# Designing a minibinder for tunicamycin resistance protein

The target is the tunicamycin resistance protein from Oceanobacillus.

Target sequence: MIVWINGTFGVGKTETAKILHKRISNSFLYDPEEVGYLIKKQLPVELWKEDFQDHEEWSMWNYHLLKKVTTETEKVVIVPMTLTNELYYQEIIGRLKIEGIQIHHFTLVAEPQTILDRLMKRGDGNNEWIMNRTEKNVKQLSGASFQIHINTEKLTTEETASEVIKLMT

Starting binder sequence: SLAEKFRALIRFLEKLGLREAARAVRRRLRRALRNGRSRELIEAVYEMLREFAAWARRKGLSEDSPEVRRFLRLFREVQEALQRQ

Modelled complex:
């Protein structure tokens, strides 16, 4: 099965995924960003997209790798990744679901100001692209297509992981 | 019906000028309906999504674009019809 932890930058996706990986015995932590970095390393700069998700290969390779792990092993595959474009969501998550793979998709949400405060504490407050993108991401991810929403406003990362585990059962 | 939802999406691809993609998906749908095989229906759904997503990437369309929003609405209707099968 796959557990996809969605959410904008700074919401706590990676931290939540690490806790889930510690708590779920027989789990595997899968990072779709590594596929994006690989694409950029293997393409000349003139072919780079501003967002590596806009490379068709990013969706294709993540789909293939996730299908392989979930069909050839019994691992609980934990996937922390921001995914706001519904076409790309359907190319990976939607396709795996249609093919019969069990997927639990959760979107971690918080108020935009809380997200911005978390980003400032991480040192990302100087990244104009991230700051400008955060409000758009929060709005996009509030949509019904990105259920199930977990409000993290008053939750620690440990409590967020507990809520994910509760909703998986 | 599932066939009606598929055909609506195929017609949308045709209106966008994606005639080769629409023709290919139409062939897959015909085979899937003849054989009654859910795997071939899944392949047809993926082919539609792949062709449209490639076209949207080539056009530089954002997720807010009217064409993307309409495709996704029609696509979700196909998904819902598949789930009822």
């Amino acid at each position: 099965m796959i557990v996809w932890i969605n959410g904008t930058f700074g919401v706590g996706k990676t931290e939540t995924a690490k806790i889930l990986h510690k708590r779920i015995s027989n789990s595997f932590l899968y990072d779709p960003e590594e596929v994006g970095y690989l694409i950029k390393k293997q393409l000349p700069v003139e072919l780079w997209k501003e967002d590596f998700q806009d490379h068709e290969e990013w969706s294709m390779w993540n789909y293939h790798l996730l299908k392989k792990v979930t069909t050839e092993t019994e691992k609980v595959v934990i996937v922390p990744m921001t995914l706001t474009n519904e076409l790309y969501y359907q190319e990976i998550i939607g396709r795996l679901k249609i093919e019969g793979i069990q997927i639990h998709h959760f979107t971690l949400v918080a108020e935009p100001q809380t997200i911005l405060d978390r980003l400032m504490k991480r040192g990302d407050g100087n990244n104009e692209w991230i700051m400008n993108r955060t409000e758009k991401n929060v709005k996009q991810l509030s949509g019904a297509s990105f259920q199930i929403h977990i409000n993290t406003e008053k939750l620690t990362t440990e409590e967020t992981a507990s809520e994910v585990i509760k909703l998986m059962t | 019906s599932l066939a009606e939802k598929f055909r609506a999406l195929i017609r949308f691809l045709e209106k966008l000028g994606l005639r080769e993609a629409a023709r290919a998906v139409r062939r897959r749908l015909r085979r899937a309906l003849r054989n009654g095989r859910s795997r071939e229906l899944i392949e047809a759904v993926y082919e539609m999504l792949r062709e449209f997503a490639a076209w949207a990437r080539r056009k530089g369309l954002s997720e807010d674009s009217p064409e993307v929003r309409r495709f996704l609405r029609l696509f979700r209707e196909v998904q819902e019809a598949l789930q009822r099968q």

Nothing here is measured in a laboratory: all structures and effects on binding are computed predictions.

## Round 1

Q: What happens when Asp64, in a binder loop, changes to Asn?

A: The mutation is predicted to be tolerated, with no real gain. Asp64 only grazes target Lys136 and Gln140, and Asn grazes just Gln140, so the negative charge seems to matter little. The starting design remains the parent sequence.

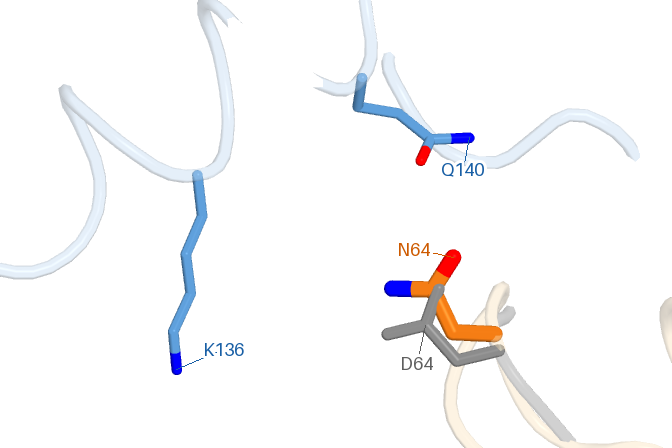
Binder Asp64 to Asn, with the old side chain in gray, the new one in orange, and target Lys136 and Gln140 in blue. Throughout, dashed lines are the polar contacts of just the one model drawn; the text follows the consensus of the predictions, so the two can differ.

## Round 2

Q: How does the binder fare with Glu63 to Pro in the loop and Leu82 to Val in helix 4?

A: It is predicted to bind better, and both mutations enter the parent sequence. Pro63 rests against target Asn85, as Glu did. Val82 makes a hydrophobic contact with target Ile98, whereas Leu had no lasting partner. Either mutation could be responsible for the gain.

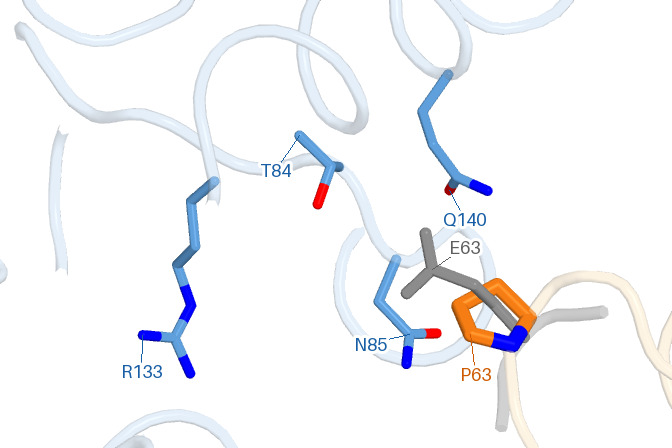
Binder Glu63 to Pro, with target Thr84, Asn85, Arg133 and Gln140.

## Round 3

Q: What about Leu49 to Asp in binder helix 3, with Gln83 to His in helix 4?

A: Predicted affinity decreases sharply, and the pair is dropped. Leu49 lies against target Gln90 and Glu91, while Gln83 only brushes target Lys97 and Ile98. The variant cannot be placed reliably, so its contacts are unknown. Repulsion between Asp49 and target Glu91 is one possible cause.

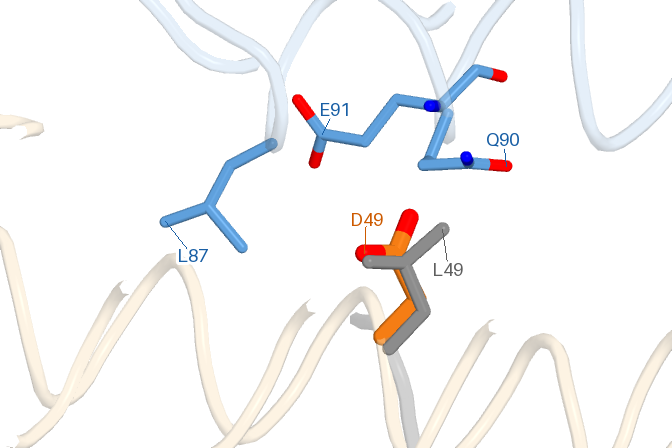
Binder Leu49 to Asp, overlaid on the earlier design's pose, with target Leu87, Gln90 and Glu91.

## Round 4

Q: What follows from Leu72 to Val and Phe75 to Thr, both in binder helix 4?

A: The calculation strongly disfavors the pair, so the parent sequence stands. Val72 still meets target Glu86 but loses Leu87, and Thr75 hardly reaches target Gln90, where the Phe ring rested. The smaller side chains probably loosen the packing, even though binder Gln79 gains contact with target Ile98.

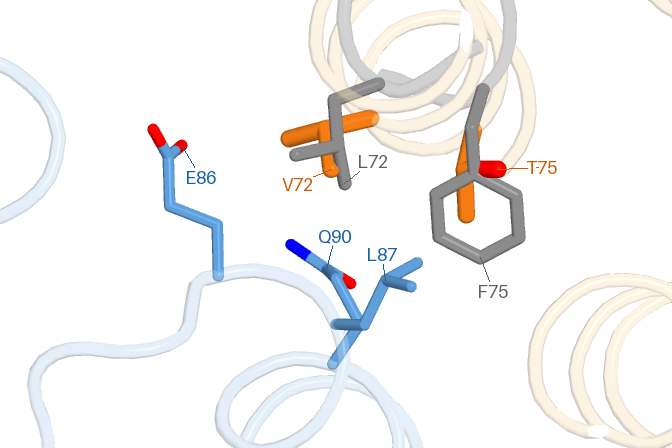
Binder Leu72 to Val and Phe75 to Thr, with target Glu86, Leu87 and Gln90.

## Round 5

Q: What is the effect of Phe71 to Tyr in binder helix 4?

A: Predicted binding is about the same, and Phe stays. Both rings sit against target Leu87, and the added hydroxyl appears neither to help nor to interfere.

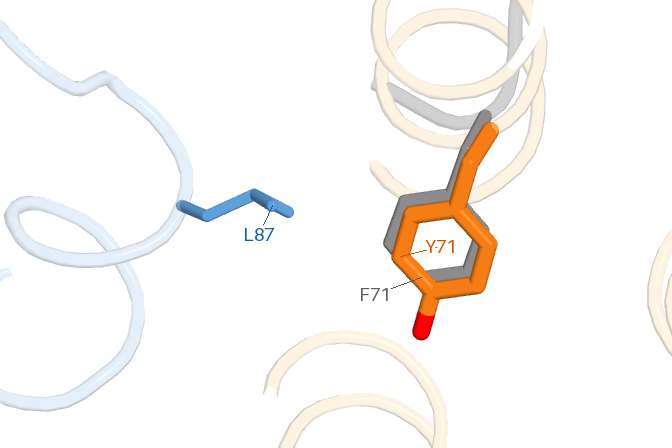
Binder Phe71 to Tyr, beside target Leu87.

## Round 6

Q: And if binder Phe71 changes to Leu?

A: This is also predicted to be tolerated, and the parent sequence is unchanged. Leu only skims target Leu87. Binder Leu49, Gln79 and Val82 lose their respective contacts with target Glu91, Gln90 and Ile98. In possible compensation, binder Ala53 settles against target Leu87 and Glu91, and binder Arg57 hydrogen-bonds to the backbone of target Gln53.

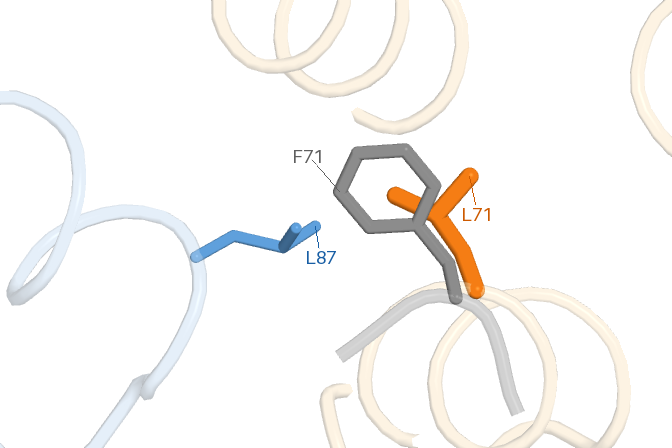
Binder Phe71 to Leu, beside target Leu87.

## Round 7

Q: How does Leu72 to Gln in binder helix 4 turn out?

A: It is predicted to be severely damaging and is not kept. Like Leu, Gln lies against target Glu86 and Leu87, and it adds a hydrogen bond to the Glu86 backbone. The contacts alone do not explain the loss. Burying a polar amide beside Leu87 may cost more than that bond repays.

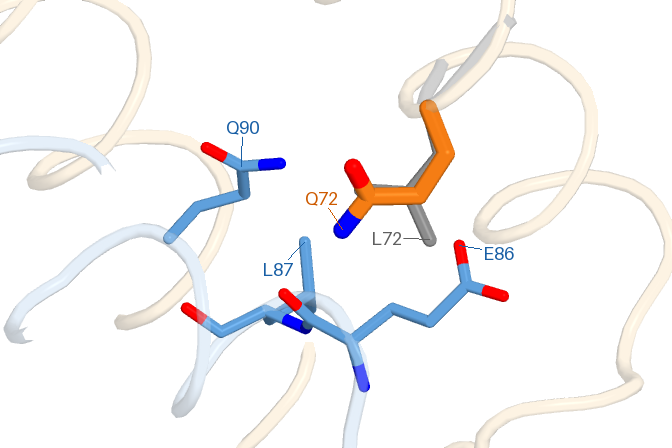
Binder Leu72 to Gln, with target Glu86, Leu87 and Gln90.

## Round 8

Q: What does Arg57 to His do in binder helix 3?

A: Predicted affinity holds steady, and Arg is retained. On the target, Arg forms a salt bridge with Glu91, hydrogen-bonds to the Asp54 backbone and leans on Glu56 and Tyr88. The shorter His instead touches target Lys49 and Asp54. Binder Leu49 and Ala53 gain contact with target Leu87, which may offset the lost bonds.

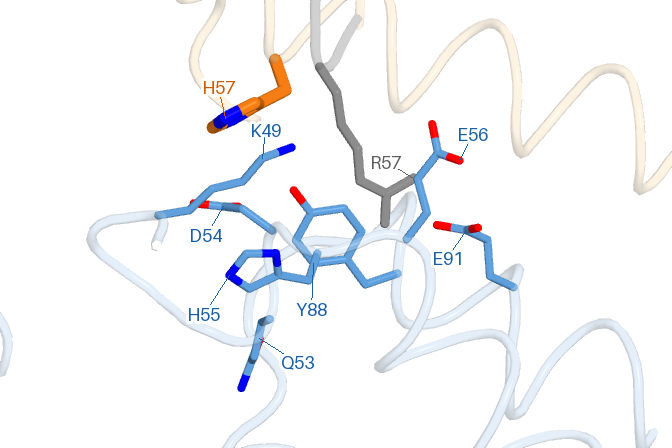
Binder Arg57 to His, with target residues including Lys49, Asp54, Glu56, Tyr88 and Glu91.

## Round 9

Q: What comes of Gln83 to Leu, near the end of binder helix 4?

A: The calculation finds little difference, so Gln stays. Leu turns a glancing contact with target Lys97 and Ile98 into firmer packing against Ile98, and binder Arg50 gains a salt bridge with target Glu56. Added contacts do not always bring a predicted benefit.

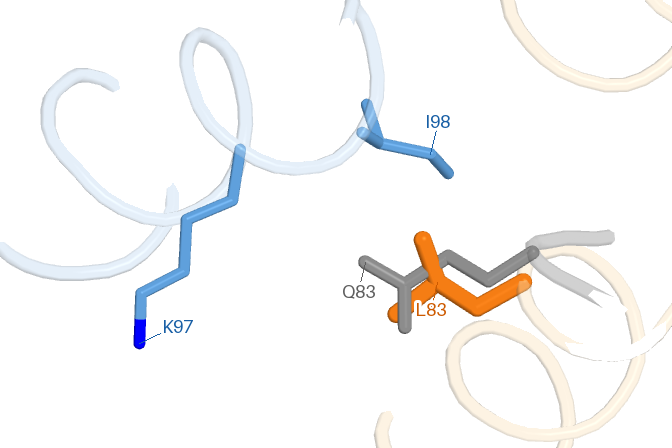
Binder Gln83 to Leu, with target Lys97 and Ile98.

## Round 10

Q: What if binder Leu72 changes to Ser?

A: The variant is predicted to bind worse and is set aside. Small, polar Ser keeps contact with target Glu86 but loses Leu87. Gln reaches Leu87 yet fares worse still, which suggests that this position needs hydrophobic character as well as reach.

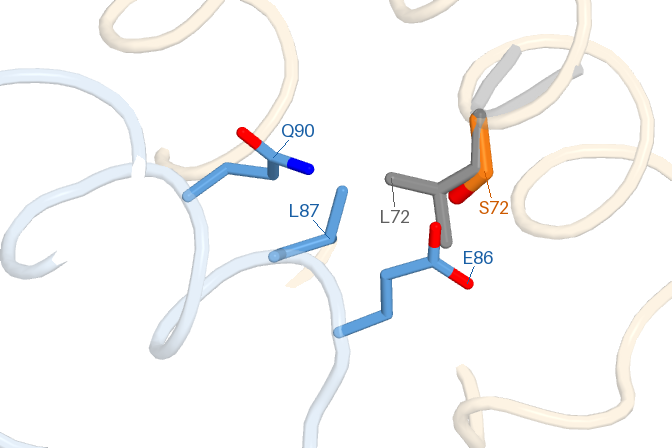
Binder Leu72 to Ser, with target Glu86, Leu87 and Gln90.

## Round 11

Q: How do Tyr46 to Arg and Leu49 to Met fare together in binder helix 3?

A: They are heavily disfavored by the calculation, and neither is kept. Tyr46 lies along target Arg95 and hydrogen-bonds to it. Arg46 keeps the contact but loses the bond and brings like charges together. Met49 preserves Leu's contacts with target Gln90 and Glu91 and adds Leu87, while binder Ala53 and Gln79 also gain packing. Repulsion is a plausible cause, but neither mutation is tested alone.

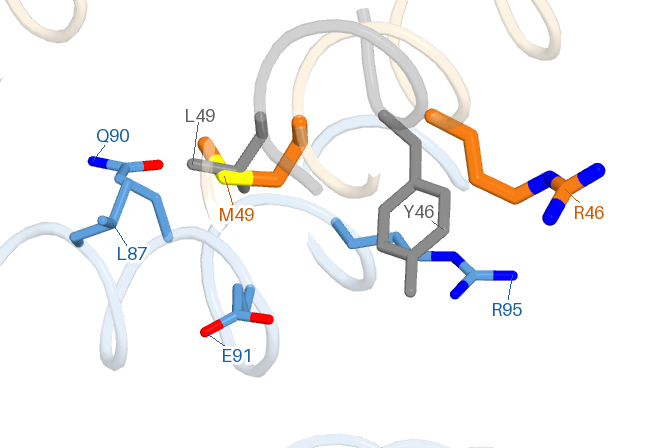
Binder Tyr46 to Arg and Leu49 to Met, with target Leu87, Gln90, Glu91 and Arg95.

## Round 12

Q: What results from Leu49 to Asn in binder helix 3, plus Pro63 to Ile in the loop?

A: There is a large decrease in predicted affinity, and the parent sequence stands. Asn49 keeps target Gln90 and hydrogen-bonds to the Leu87 backbone, but loses Glu91. Ile63 meets target Asn85, as Pro does. Losing a hydrophobic side chain at position 49 may be costly, though Ile63 could contribute.

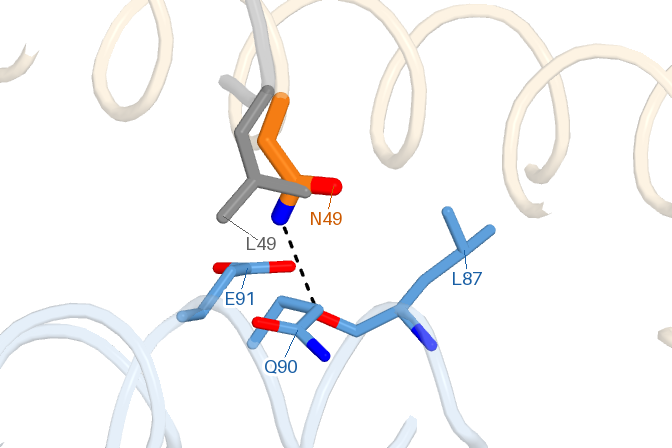
Binder Leu49 to Asn, with target Leu87, Gln90 and Glu91.

## Round 13

Q: What about Ala56 to Ile in binder helix 3, with Phe75 to Met in helix 4?

A: The combination is predicted to be very damaging and is discarded. Ile56 presses on target Leu87, which Ala only grazed, and Met75 takes over Phe's contact with target Gln90. Binder Gln79 gains target Ile98, but binder Pro63 leaves target Asn85, and binder Arg76 loses its salt bridge with target Glu86. The new shapes may shift how the binder sits.

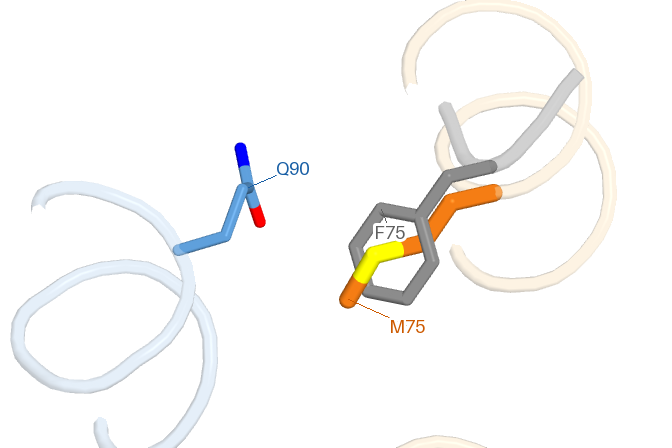
Binder Phe75 to Met, beside target Gln90.

## Round 14

Q: What happens when binder Phe75 alone changes to Glu?

A: Predicted affinity decreases, so Phe stays. Glu scarcely reaches target Gln90, and the salt bridge from binder Arg76 to target Glu86 disappears, although binder Ala53 gains target Glu91. A carboxylate is probably a poor substitute for a broad nonpolar ring along this acidic target helix.

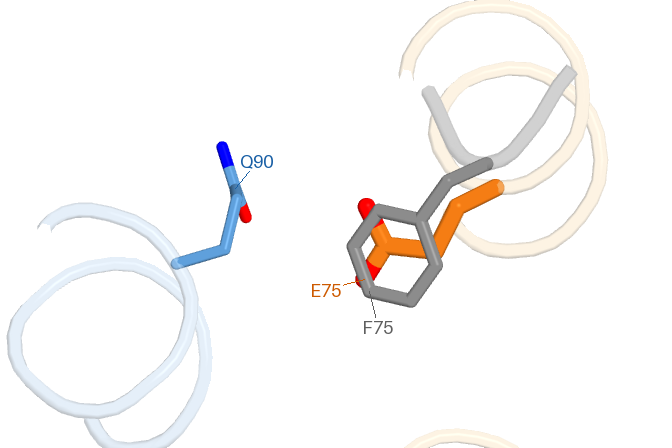
Binder Phe75 to Glu, beside target Gln90.

## Round 15

Q: How does the binder respond to Phe71 to Met and Gln79 to Asn in helix 4?

A: It is predicted to bind worse, and both are dropped. Met71 has no lasting hold on target Leu87, and the shorter Asn79 loses the hydrogen bond to target Gln90. Binder Val82 also parts from target Ile98, and extra packing by binder Leu49 and Ala53 apparently fails to compensate. The effects of the two mutations cannot be separated.

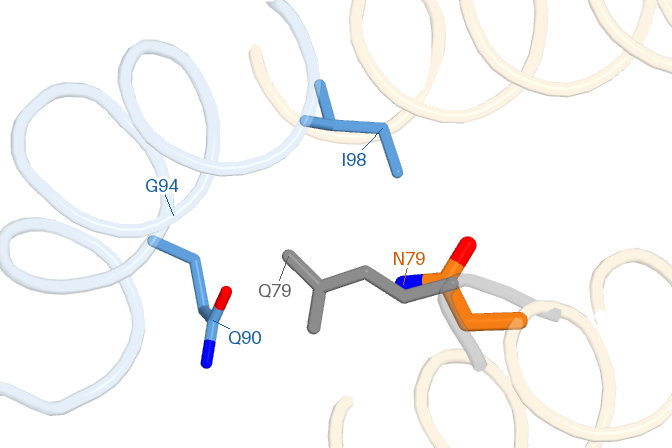
Binder Gln79 to Asn, with target Gln90, Gly94 and Ile98.

## Round 16

Q: What is the effect of Ala53 to Pro in binder helix 3, with Asp64 to Asn in the loop?

A: The calculation disfavors the pair, leaving the parent sequence as it is. Pro53 rests on target Glu91, which Ala only brushed, and position 64 still grazes target Gln140. Binder Leu49 shifts from target Glu91 to Arg95, and binder Ile42 loses target Ile98. Since Asn64 is tolerated in round 1, distortion of the helix by proline is the likelier cause.

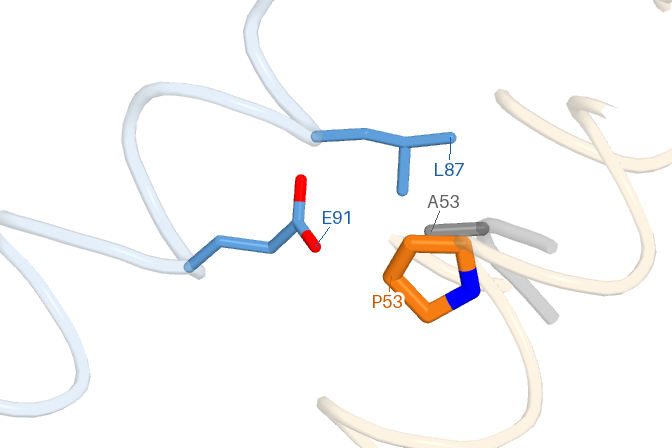
Binder Ala53 to Pro, with target Leu87 and Glu91.

## Round 17

Q: What does Pro63 to Asn do in the binder loop?

A: It is predicted to be advantageous and joins Val82 in the parent sequence. Asn keeps Pro's contact with target Asn85, adds Glu86, and hydrogen-bonds to the backbone of target Thr84 and Glu86. Its amide probably anchors the loop through bonds that proline's side chain cannot form.

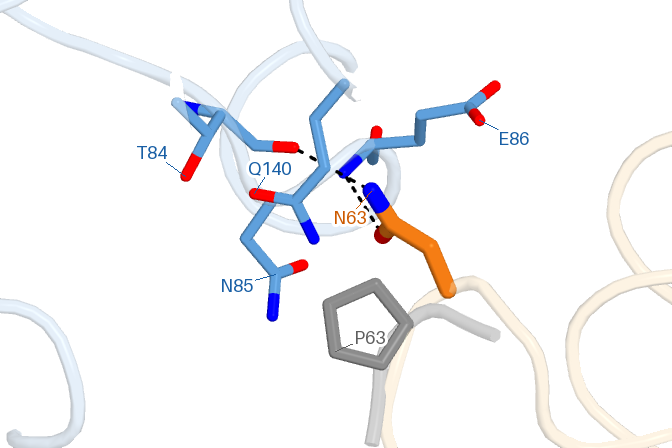
Binder Pro63 to Asn, with target Thr84, Asn85, Glu86 and Gln140.

## Round 18

Q: What follows from Arg57 to Asn in binder helix 3?

A: Predicted binding is essentially unchanged, and Arg stays. Asn gives up target Glu56, Ser59 and the Glu91 salt bridge, but hydrogen-bonds to target Lys49, Asp54 and Tyr88. Binder Leu49 and Ala53 gain target Leu87, while binder Asn63 loses target Asn85. This polar patch seems to accept several arrangements.

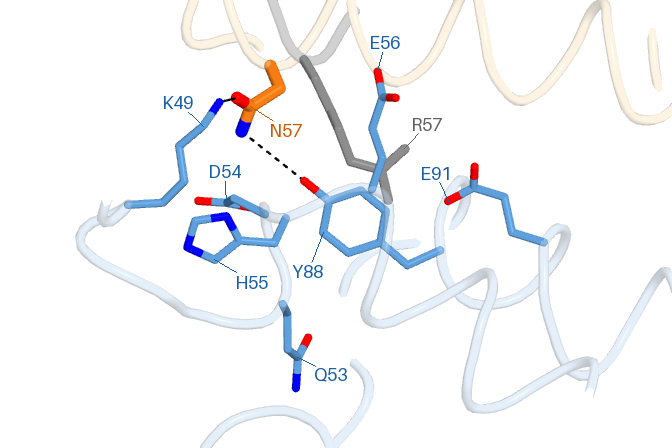
Binder Arg57 to Asn, with target residues including Lys49, Asp54, Glu56, Tyr88 and Glu91.

## What this target wants from a binder

The best design comes from round 17 and is predicted to bind better than the start, with a confidently modelled interface. Its net mutations are Glu63 to Asn and Leu82 to Val.

Final binder sequence: SLAEKFRALIRFLEKLGLREAARAVRRRLRRALRNGRSRELIEAVYEMLREFAAWARRKGLSNDSPEVRRFLRLFREVQEAVQRQ

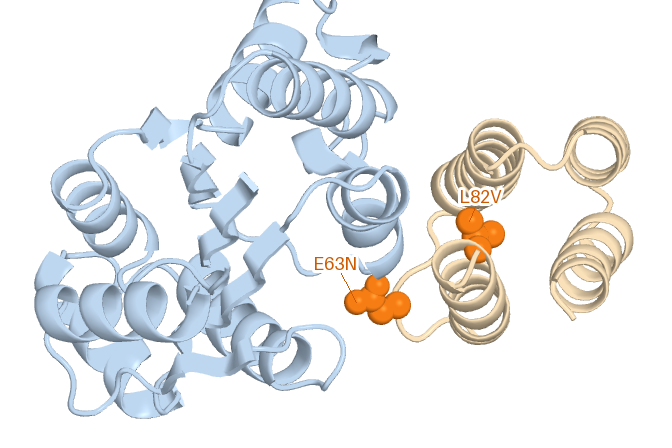
The final complex, with the target in pale blue, the binder in pale orange, and side chains that differ from the start as orange spheres.

The predictions favor sizeable hydrophobic side chains against the target helix bearing Glu86, Leu87, Gln90 and Glu91. Binder Leu49, Phe52, Val68, Phe71, Leu72 and Phe75 form this surface. Single mutations support Leu72 and Phe75, while the case for Leu49 rests on paired changes. Binder Ile42, Val45 and Val82 extend the nonpolar cover to target Ile98.

Around this core, the calculation favors Asn at binder position 63, where it bonds to the target backbone. The best design also pairs binder Tyr46, Arg76 and Gln79 with target Arg95, Glu86 and Gln90 respectively, though none of these is mutated alone. There is more freedom at binder positions 57 (Arg, His or Asn), 64 (Asp or Asn), 71 (Phe, Tyr or Leu) and 83 (Gln or Leu).

The predictions argue against polar residues at binder position 72 and Glu at 75. Less directly, paired mutations warn against Asp or Asn at 49, proline within helix 3, and a positive charge beside target Arg95. Overall, they favor new hydrogen bonds from the loop over those gained at the expense of hydrophobic packing.